Side-chain replacements in an antibody Fv designed against a Rhodobacterales N-acetyltransferase domain protein

The target is an N-acetyltransferase domain-containing protein from Rhodobacterales, and the sequence used may represent a single domain of it. The site is formed mostly by loops, with contributions from neighbouring strands and a helix. All structures and effects on binding described here are computed by a structure prediction model, and none comes from an experiment.

Target sequence: MNNTVENIYKTPCLTIRNFADSDWKRLQGFGGKPQVARMMMSLKSPWSEQDVKIWMKRAPYCGRLGFRAGIYLGADLIGFVGIGGNPASCAYAIDPDYWGKGYASEAFHGLLSHCFKHLGLEFVEADHFTDNPASGRILQKSGFVQTGTDMGESAARLEPAPNITYRLTKSQFKAKTDEIS

Starting Fv: VH: DVQLQESGPSLVKPSQTLSLTCSVTGDSLTRKLWSWIRKFPGNRLEYMGYVFDGDITYYNPSLKSRISITRDTSKNQYYLDLNSVTTEDTATYYCANLFRGYWGQGTLVTVSA VL: DIVLTQSPATLSVTPGNSVSLSCRASQSVGRSLHWYQQKSHESPRLLIKYATTLESGIPSRFRGRGRGTRFRLSINSVETEDFGMYFCQQSNALPLTFGGGTKLEIK

Structure prediction before any mutation:
Amino acid sequence: MNNTVENIYKTPCLTIRNFADSDWKRLQGFGGKPQVARMMMSLKSPWSEQDVKIWMKRAPYCGRLGFRAGIYLGADLIGFVGIGGNPASCAYAIDPDYWGKGYASEAFHGLLSHCFKHLGLEFVEADHFTDNPASGRILQKSGFVQTGTDMGESAARLEPAPNITYRLTKSQFKAKTDEIS
Amino acid sequence: DVQLQESGPSLVKPSQTLSLTCSVTGDSLTRKLWSWIRKFPGNRLEYMGYVFDGDITYYNPSLKSRISITRDTSKNQYYLDLNSVTTEDTATYYCANLFRGYWGQGTLVTVSA
Amino acid sequence: DIVLTQSPATLSVTPGNSVSLSCRASQSVGRSLHWYQQKSHESPRLLIKYATTLESGIPSRFRGRGRGTRFRLSINSVETEDFGMYFCQQSNALPLTFGGGTKLEIK
């Protein structure tokens, strides 16, 4: 009997947990779209079954920093979050069919809260390509502060593209969360 | 300044695996596409593939399933393994990041019985 | 694979004269074409990126032009340090591919 993996955290609408083996088709379907993959560092477009399955299994959550996890609305996989590296860097993606509903902000805030509160995260980096300003708004809403600009590389782009870089400390996150609350 | 340095054997026997290391100093491996390129006798250059964050790779189909590119970010090194070599794999091998213009100095690998 | 054809294969020139090297792509690469110089026993050196943008530290006598399938590298008033091999490389599609090269040699 295939059982769902343990939840990592929940938000009002969402459950974040490890991928099930059967999720590869759903993940390929939205993550391989150019409009998603081109905004991410590690997604390909087109995204082969073999590559999706490898990507999906690479960093399961096991109670520590350095993981990728699925964003679920009920039983539906609608996106993913990730955090890893040294220094730690984070990312998220949402299926375009679910954009404009606040799910990205909700899942991402939950990721940051979980990692700062329970996993010993002290600070984290992030970036977005300049042609994706919506991501910038979500990062700034979470308390990220711009650190610069660079030319970012991506598996879905065959050339570097302009990006904006950010950093968030634990104290900055707490201050921003207290301000909103 | 960023420096790339290839290291490994200069002579490999047919049917063996060619293994090379690229040591990178002055920059981190993270968030960049790190490639292997080779130059055959007669000056023909061939793009072999890359490794990227998340251990995402691309391999030139011309190498079939013989190639593997991996990295170790704690050592700031990335690696080439080319299986089942023949004399036609004799070339100078370069590690590089083509988008940023970084190249190693190259290492000649001869495949000979 | 996108084939890059360089011509001429060899170009003999007296220092002080100007030269132009050609690179043709088997299909459009837009502006995603780059030029390298390689001297004997050295690694390739990036000269021009994205068809026309001069890489930092490269002398202004080098100039790139072109878009689509036809590209040229010009060297105004060739100097003795310019002799060597020149390669074009495209980044429009995987696998990345290189031209066969043009050898620039003293006349």

Residues are numbered sequentially along each chain, not by an antibody numbering scheme. Binder residues are labelled VH or VL.

One side of the site is a target loop carrying M151, E153, S154, A155, R157, L158, E159 and P160, which mixes acidic and nonpolar side chains. The other side comprises the loop residues M41, S42 and K44, with W55 and R58 in a helix and S89, R68 and D127 on strands. Each mutant is compared with the baseline, meaning the best design up to that point, which is initially the starting Fv.

1. VH Y50R replaces a CDR-H2 tyrosine that only grazes target K44 and A155. Predicted affinity decreases, and the baseline is kept. The mutant cannot be placed on the target with confidence, so its contacts are unknown. A positive charge near K44 may be unfavourable, but the loss of the aromatic ring could matter just as much.

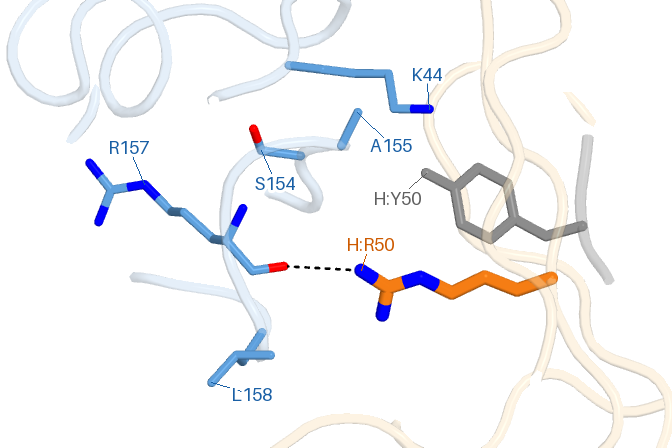
VH Y50R near target K44, S154, A155, R157 and L158, with the old side chain in gray, the new one in orange and target residues in blue. Here and below, any dashes link polar atoms that lie close in one sampled model; only those that persist from model to model count as bonds in the text.

2. VH Y50N exchanges the same tyrosine, with its light contact to target K44 and A155, for a small neutral amide. This mutant ranks far lower and is set aside. Again there is no reliable model of the complex. Since a neutral residue also fares poorly, charge repulsion cannot be the whole explanation at this position. The tyrosine's slight contacts do not account for the loss, and its ring may instead support the shape of the binding loops.

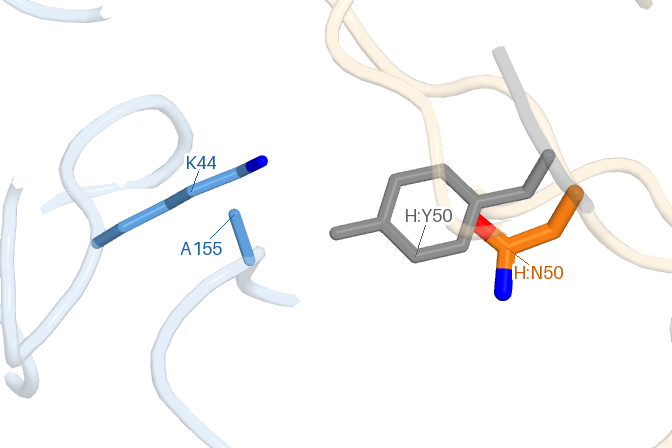
VH Y50N with target K44 and A155.

3. VH R100N alters a CDR-H3 arginine that forms a salt bridge with target E153 and a hydrogen bond to the backbone of M151. Predicted affinity is much lower, leaving the baseline unchanged. The binding mode of the mutant is uncertain. Asparagine is uncharged and considerably shorter than arginine, so it probably can neither complement the glutamate nor reach the backbone beside it.

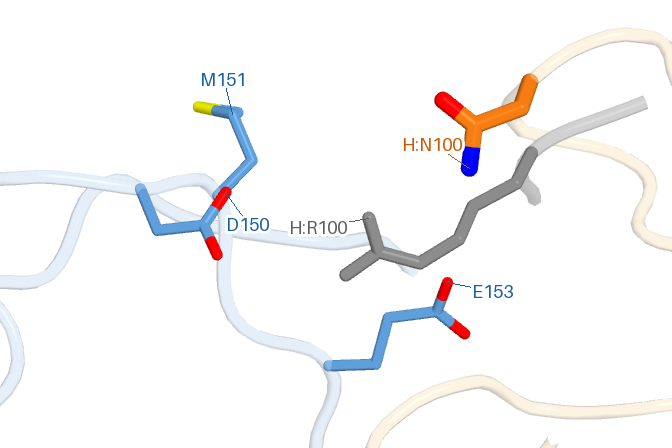
VH R100N with target D150, M151 and E153.

4. VH K32Q removes the charge from a CDR-H1 lysine that lies against target E153. The replacement is expected to hurt substantially and is not retained. No dependable pose is obtained. Although the lysine makes no salt bridge in the baseline, it may contribute to a positive environment around E153 that glutamine cannot supply.

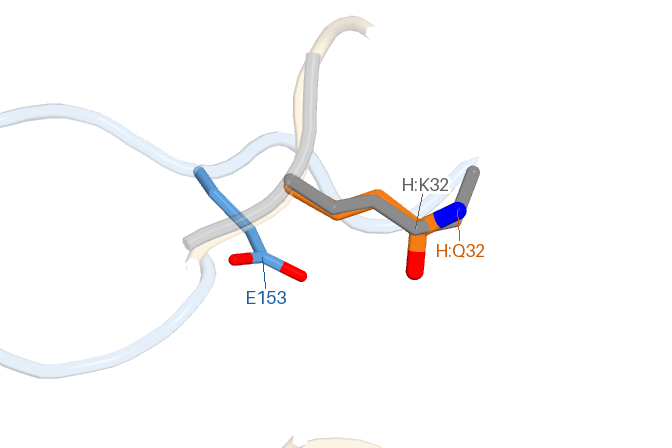
VH K32Q, superimposed on the baseline pose, with target E153.

5. VH F99Y adds a hydroxyl to the CDR-H3 phenylalanine that rests against target E153, L158, E159 and P160. The mutant ranks lower than the baseline, which stays in place. Its position on the target is not confidently predicted. One interpretation is that the ring fits closely into this loop, leaving little room for an added polar group that would have to shed water and find a hydrogen-bond partner.

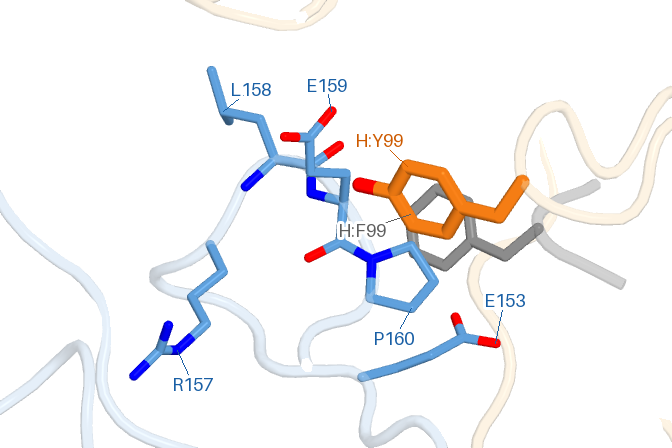
VH F99Y with target E153, R157, L158, E159 and P160.

6. VL A93S concerns a CDR-L3 alanine in marginal contact with target L158. Predicted affinity is essentially unchanged, and alanine is kept. The serine brushes L158 in the same way and makes no new interaction. The position appears to lie at the rim of the interface, where a small hydroxyl group makes little difference.

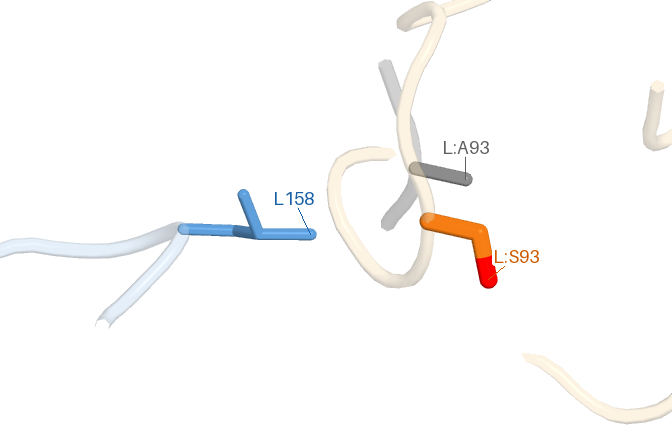
VL A93S with target L158.

7. VH F99D puts an aspartate in place of the ring that contacts target E153, L158, E159 and P160. Predicted affinity decreases sharply, so the baseline stands. The model finds no convincing arrangement for this complex. Aspartate gives up the nonpolar surface that suits leucine and proline, and it would bring a negative charge close to the target's glutamates. Together with the tyrosine mutant, this suggests that the position prefers a wholly nonpolar ring.

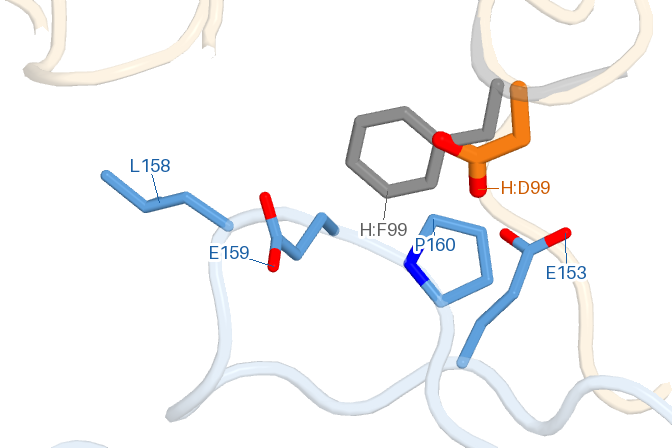
VH F99D, superimposed on the baseline pose, with target E153, L158, E159 and P160.

8. VH R31F replaces a CDR-H1 arginine that lies along target M41 and forms a salt bridge with D127. The mutant ranks much lower and is dropped. Its contacts cannot be assigned with confidence. Phenylalanine could in principle pack against methionine, but it offers nothing to the aspartate. Arginine probably suits this spot because it combines a flexible aliphatic stem with a charged tip.

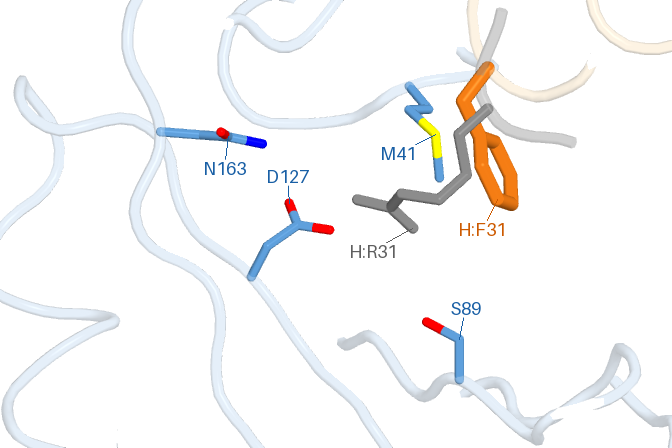
VH R31F with target M41, S89, D127 and N163.

9. VH G54D adds an acidic side chain to a CDR-H2 glycine whose only contact is a backbone hydrogen bond to target R58. Predicted affinity increases, and this mutant becomes the baseline. The aspartate forms salt bridges with target R58 and R68, packs against R58 and accepts a hydrogen bond from S42. The gain probably comes from placing a carboxylate in a basic patch that glycine, lacking a side chain, could not use fully.

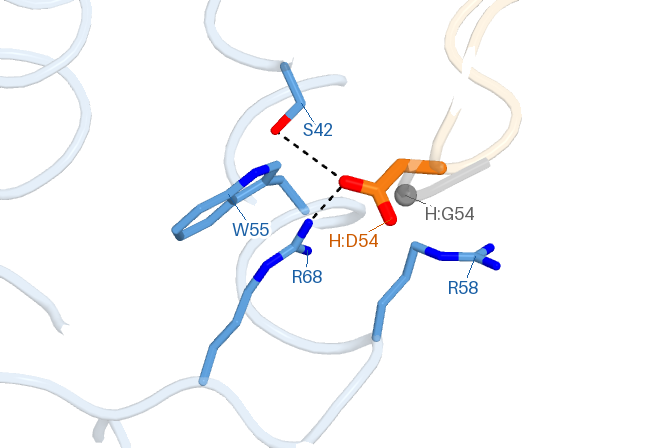
VH G54D with target S42, W55, R58 and R68.

10. VH D54E lengthens the new aspartate, which engages target S42, R58 and R68, by one methylene group. The mutant ranks about level with the baseline, so aspartate is carried forward. Glutamate keeps the salt bridge to R68 and the packing against R58, and its backbone hydrogen-bonds to R58. The S42 hydrogen bond and the R58 salt bridge are lost, as is the contact between VH F99 and target E153. Negative charge in this patch seems to matter more than its exact geometry.

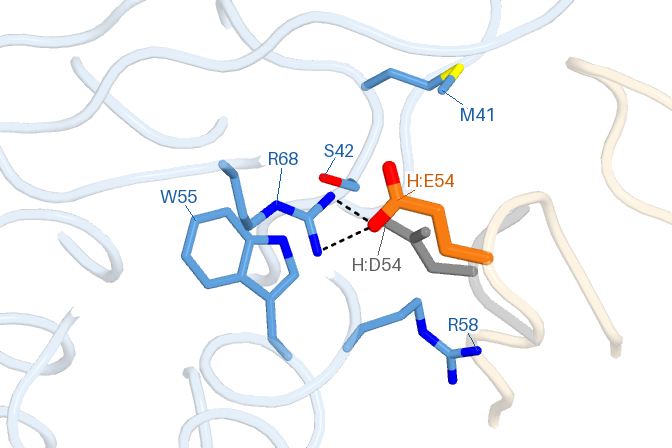
VH D54E with target M41, S42, W55, R58 and R68.

11. VH I56L swaps a CDR-H2 isoleucine, which in the current baseline sits against target S42 and K44, for its isomer. There is no appreciable change in predicted affinity, and isoleucine remains. Leucine contacts the same residues. The position apparently accepts an aliphatic side chain of this size regardless of where it branches.

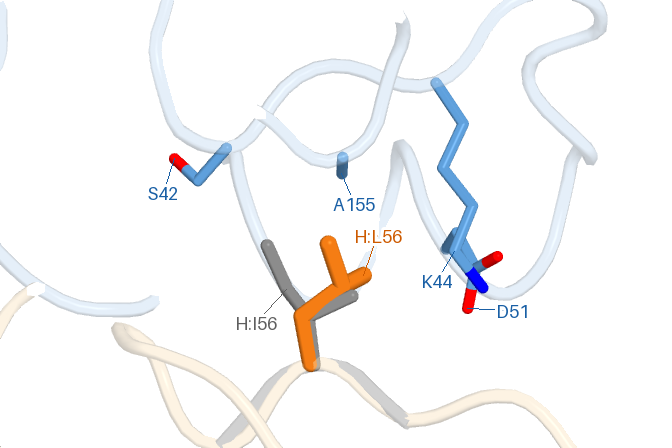
VH I56L with target S42, K44, D51 and A155.

12. VH N97Y enlarges a CDR-H3 asparagine that hydrogen-bonds to target E153. The replacement is expected to help, and it joins VH D54 in the baseline. Tyrosine still hydrogen-bonds to E153 and now also packs against it. Elsewhere, VH K32 loses its contact with E153, VH D54 its hydrogen bond to S42, and VH R100 its hydrogen bond to the M151 backbone. A side chain that both covers the glutamate and bonds to it evidently may outweigh these losses.

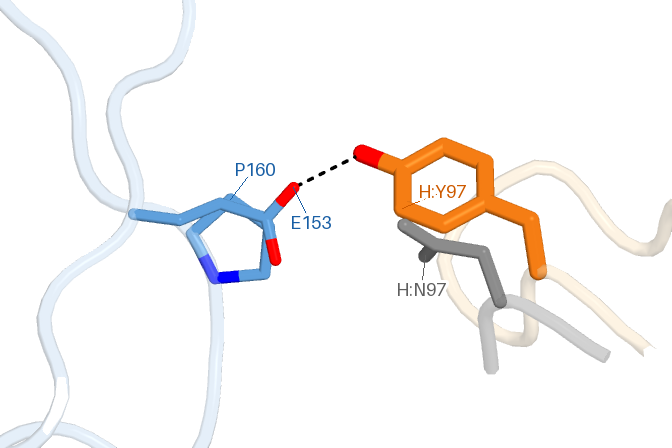
VH N97Y with target E153 and P160.

13. VH F52R replaces the CDR-H2 phenylalanine that contacts target M41, E153, S154 and A155. Predicted affinity is far lower, and the baseline is retained. No trustworthy pose emerges for the mutant. The ring spans both sides of the site, and a flexible, charged arginine is probably a poor substitute against methionine and alanine. Proximity to E153 is therefore not enough to make a position suitable for a positive charge.

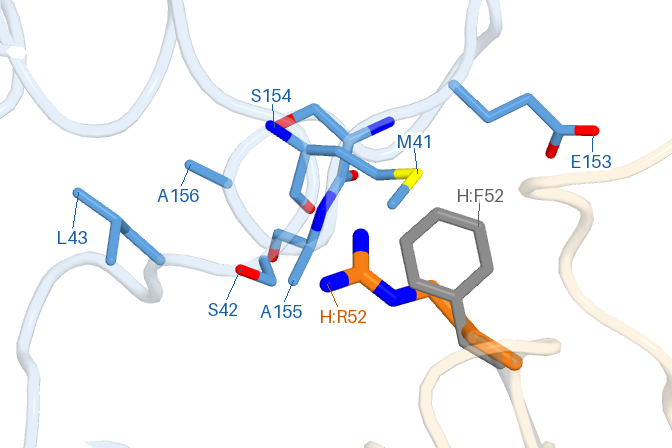
VH F52R, superimposed on the baseline pose, with target M41, S42, L43, E153, S154, A155 and A156.

14. VH L33K changes a CDR-H1 leucine that engages the target only through a backbone hydrogen bond to E153. Predicted affinity increases greatly, and the mutant becomes the baseline. Lysine preserves that bond, packs against E153 and forms hydrogen bonds to the backbone of target S154 and R157. The hydrogen bond from VH D54 to target S42 returns, while the backbone bond from VH T57 to target K44 is lost. The likely reason for the gain is that the long side chain delivers an amino group to the loop's backbone carbonyls, which leucine cannot satisfy. No salt bridge from this lysine is modelled.

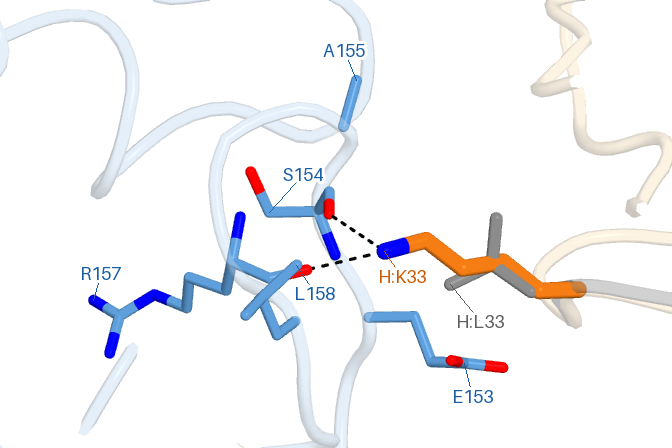
VH L33K with target E153, S154, A155, R157 and L158.

The best design overall carries VH L33K, G54D and N97Y, with VL unchanged. It ranks far higher than the starting Fv, and its interface is predicted with confidence.

Final Fv: VH: DVQLQESGPSLVKPSQTLSLTCSVTGDSLTRKKWSWIRKFPGNRLEYMGYVFDDDITYYNPSLKSRISITRDTSKNQYYLDLNSVTTEDTATYYCAYLFRGYWGQGTLVTVSA VL: DIVLTQSPATLSVTPGNSVSLSCRASQSVGRSLHWYQQKSHESPRLLIKYATTLESGIPSRFRGRGRGTRFRLSINSVETEDFGMYFCQQSNALPLTFGGGTKLEIK

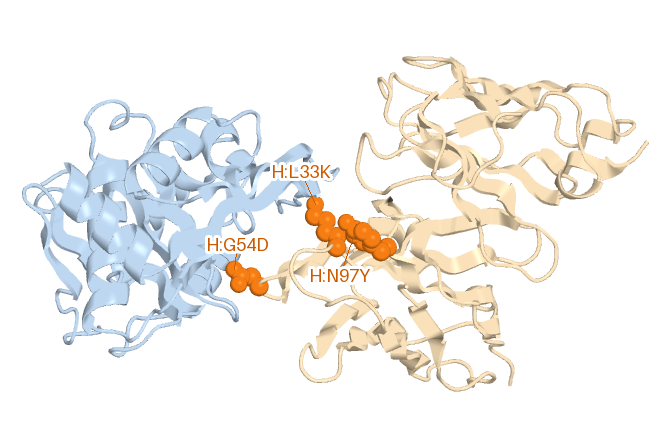
The final complex, with the target in pale blue, the binder in pale orange and side chains that differ from the start as orange spheres.

The predictions favor a binder that surrounds target E153 and bonds to the backbone of its loop. Lysine at VH 33 provides the reach and the hydrogen-bond donor, while tyrosine at VH 97 adds a hydrogen bond and packing. On the other side of the site, they favor an acidic residue at VH 54, either aspartate or glutamate, facing target R58 and R68 alongside VH D55. Arginine is preferred at VH 31, where it pairs with target D127 and, in the final model, hydrogen-bonds to S89.

Phenylalanine is favored at VH 52, between target M41 and A155, and at VH 99, which finally rests on M151 and P160. VL S32, Y50 and S91 meet target E159, and VL L94 covers L158, although these positions are untested. VH 56 tolerates isoleucine or leucine, and VL 93 alanine or serine.

The predictions argue against polar or charged replacements for either phenylalanine, and against removing the charge at VH 31 or the ring at VH 50. They also disfavor neutralizing VH K32 or R100, with the caveat that both were tested in the starting Fv and neither is among the main contacts of the final model.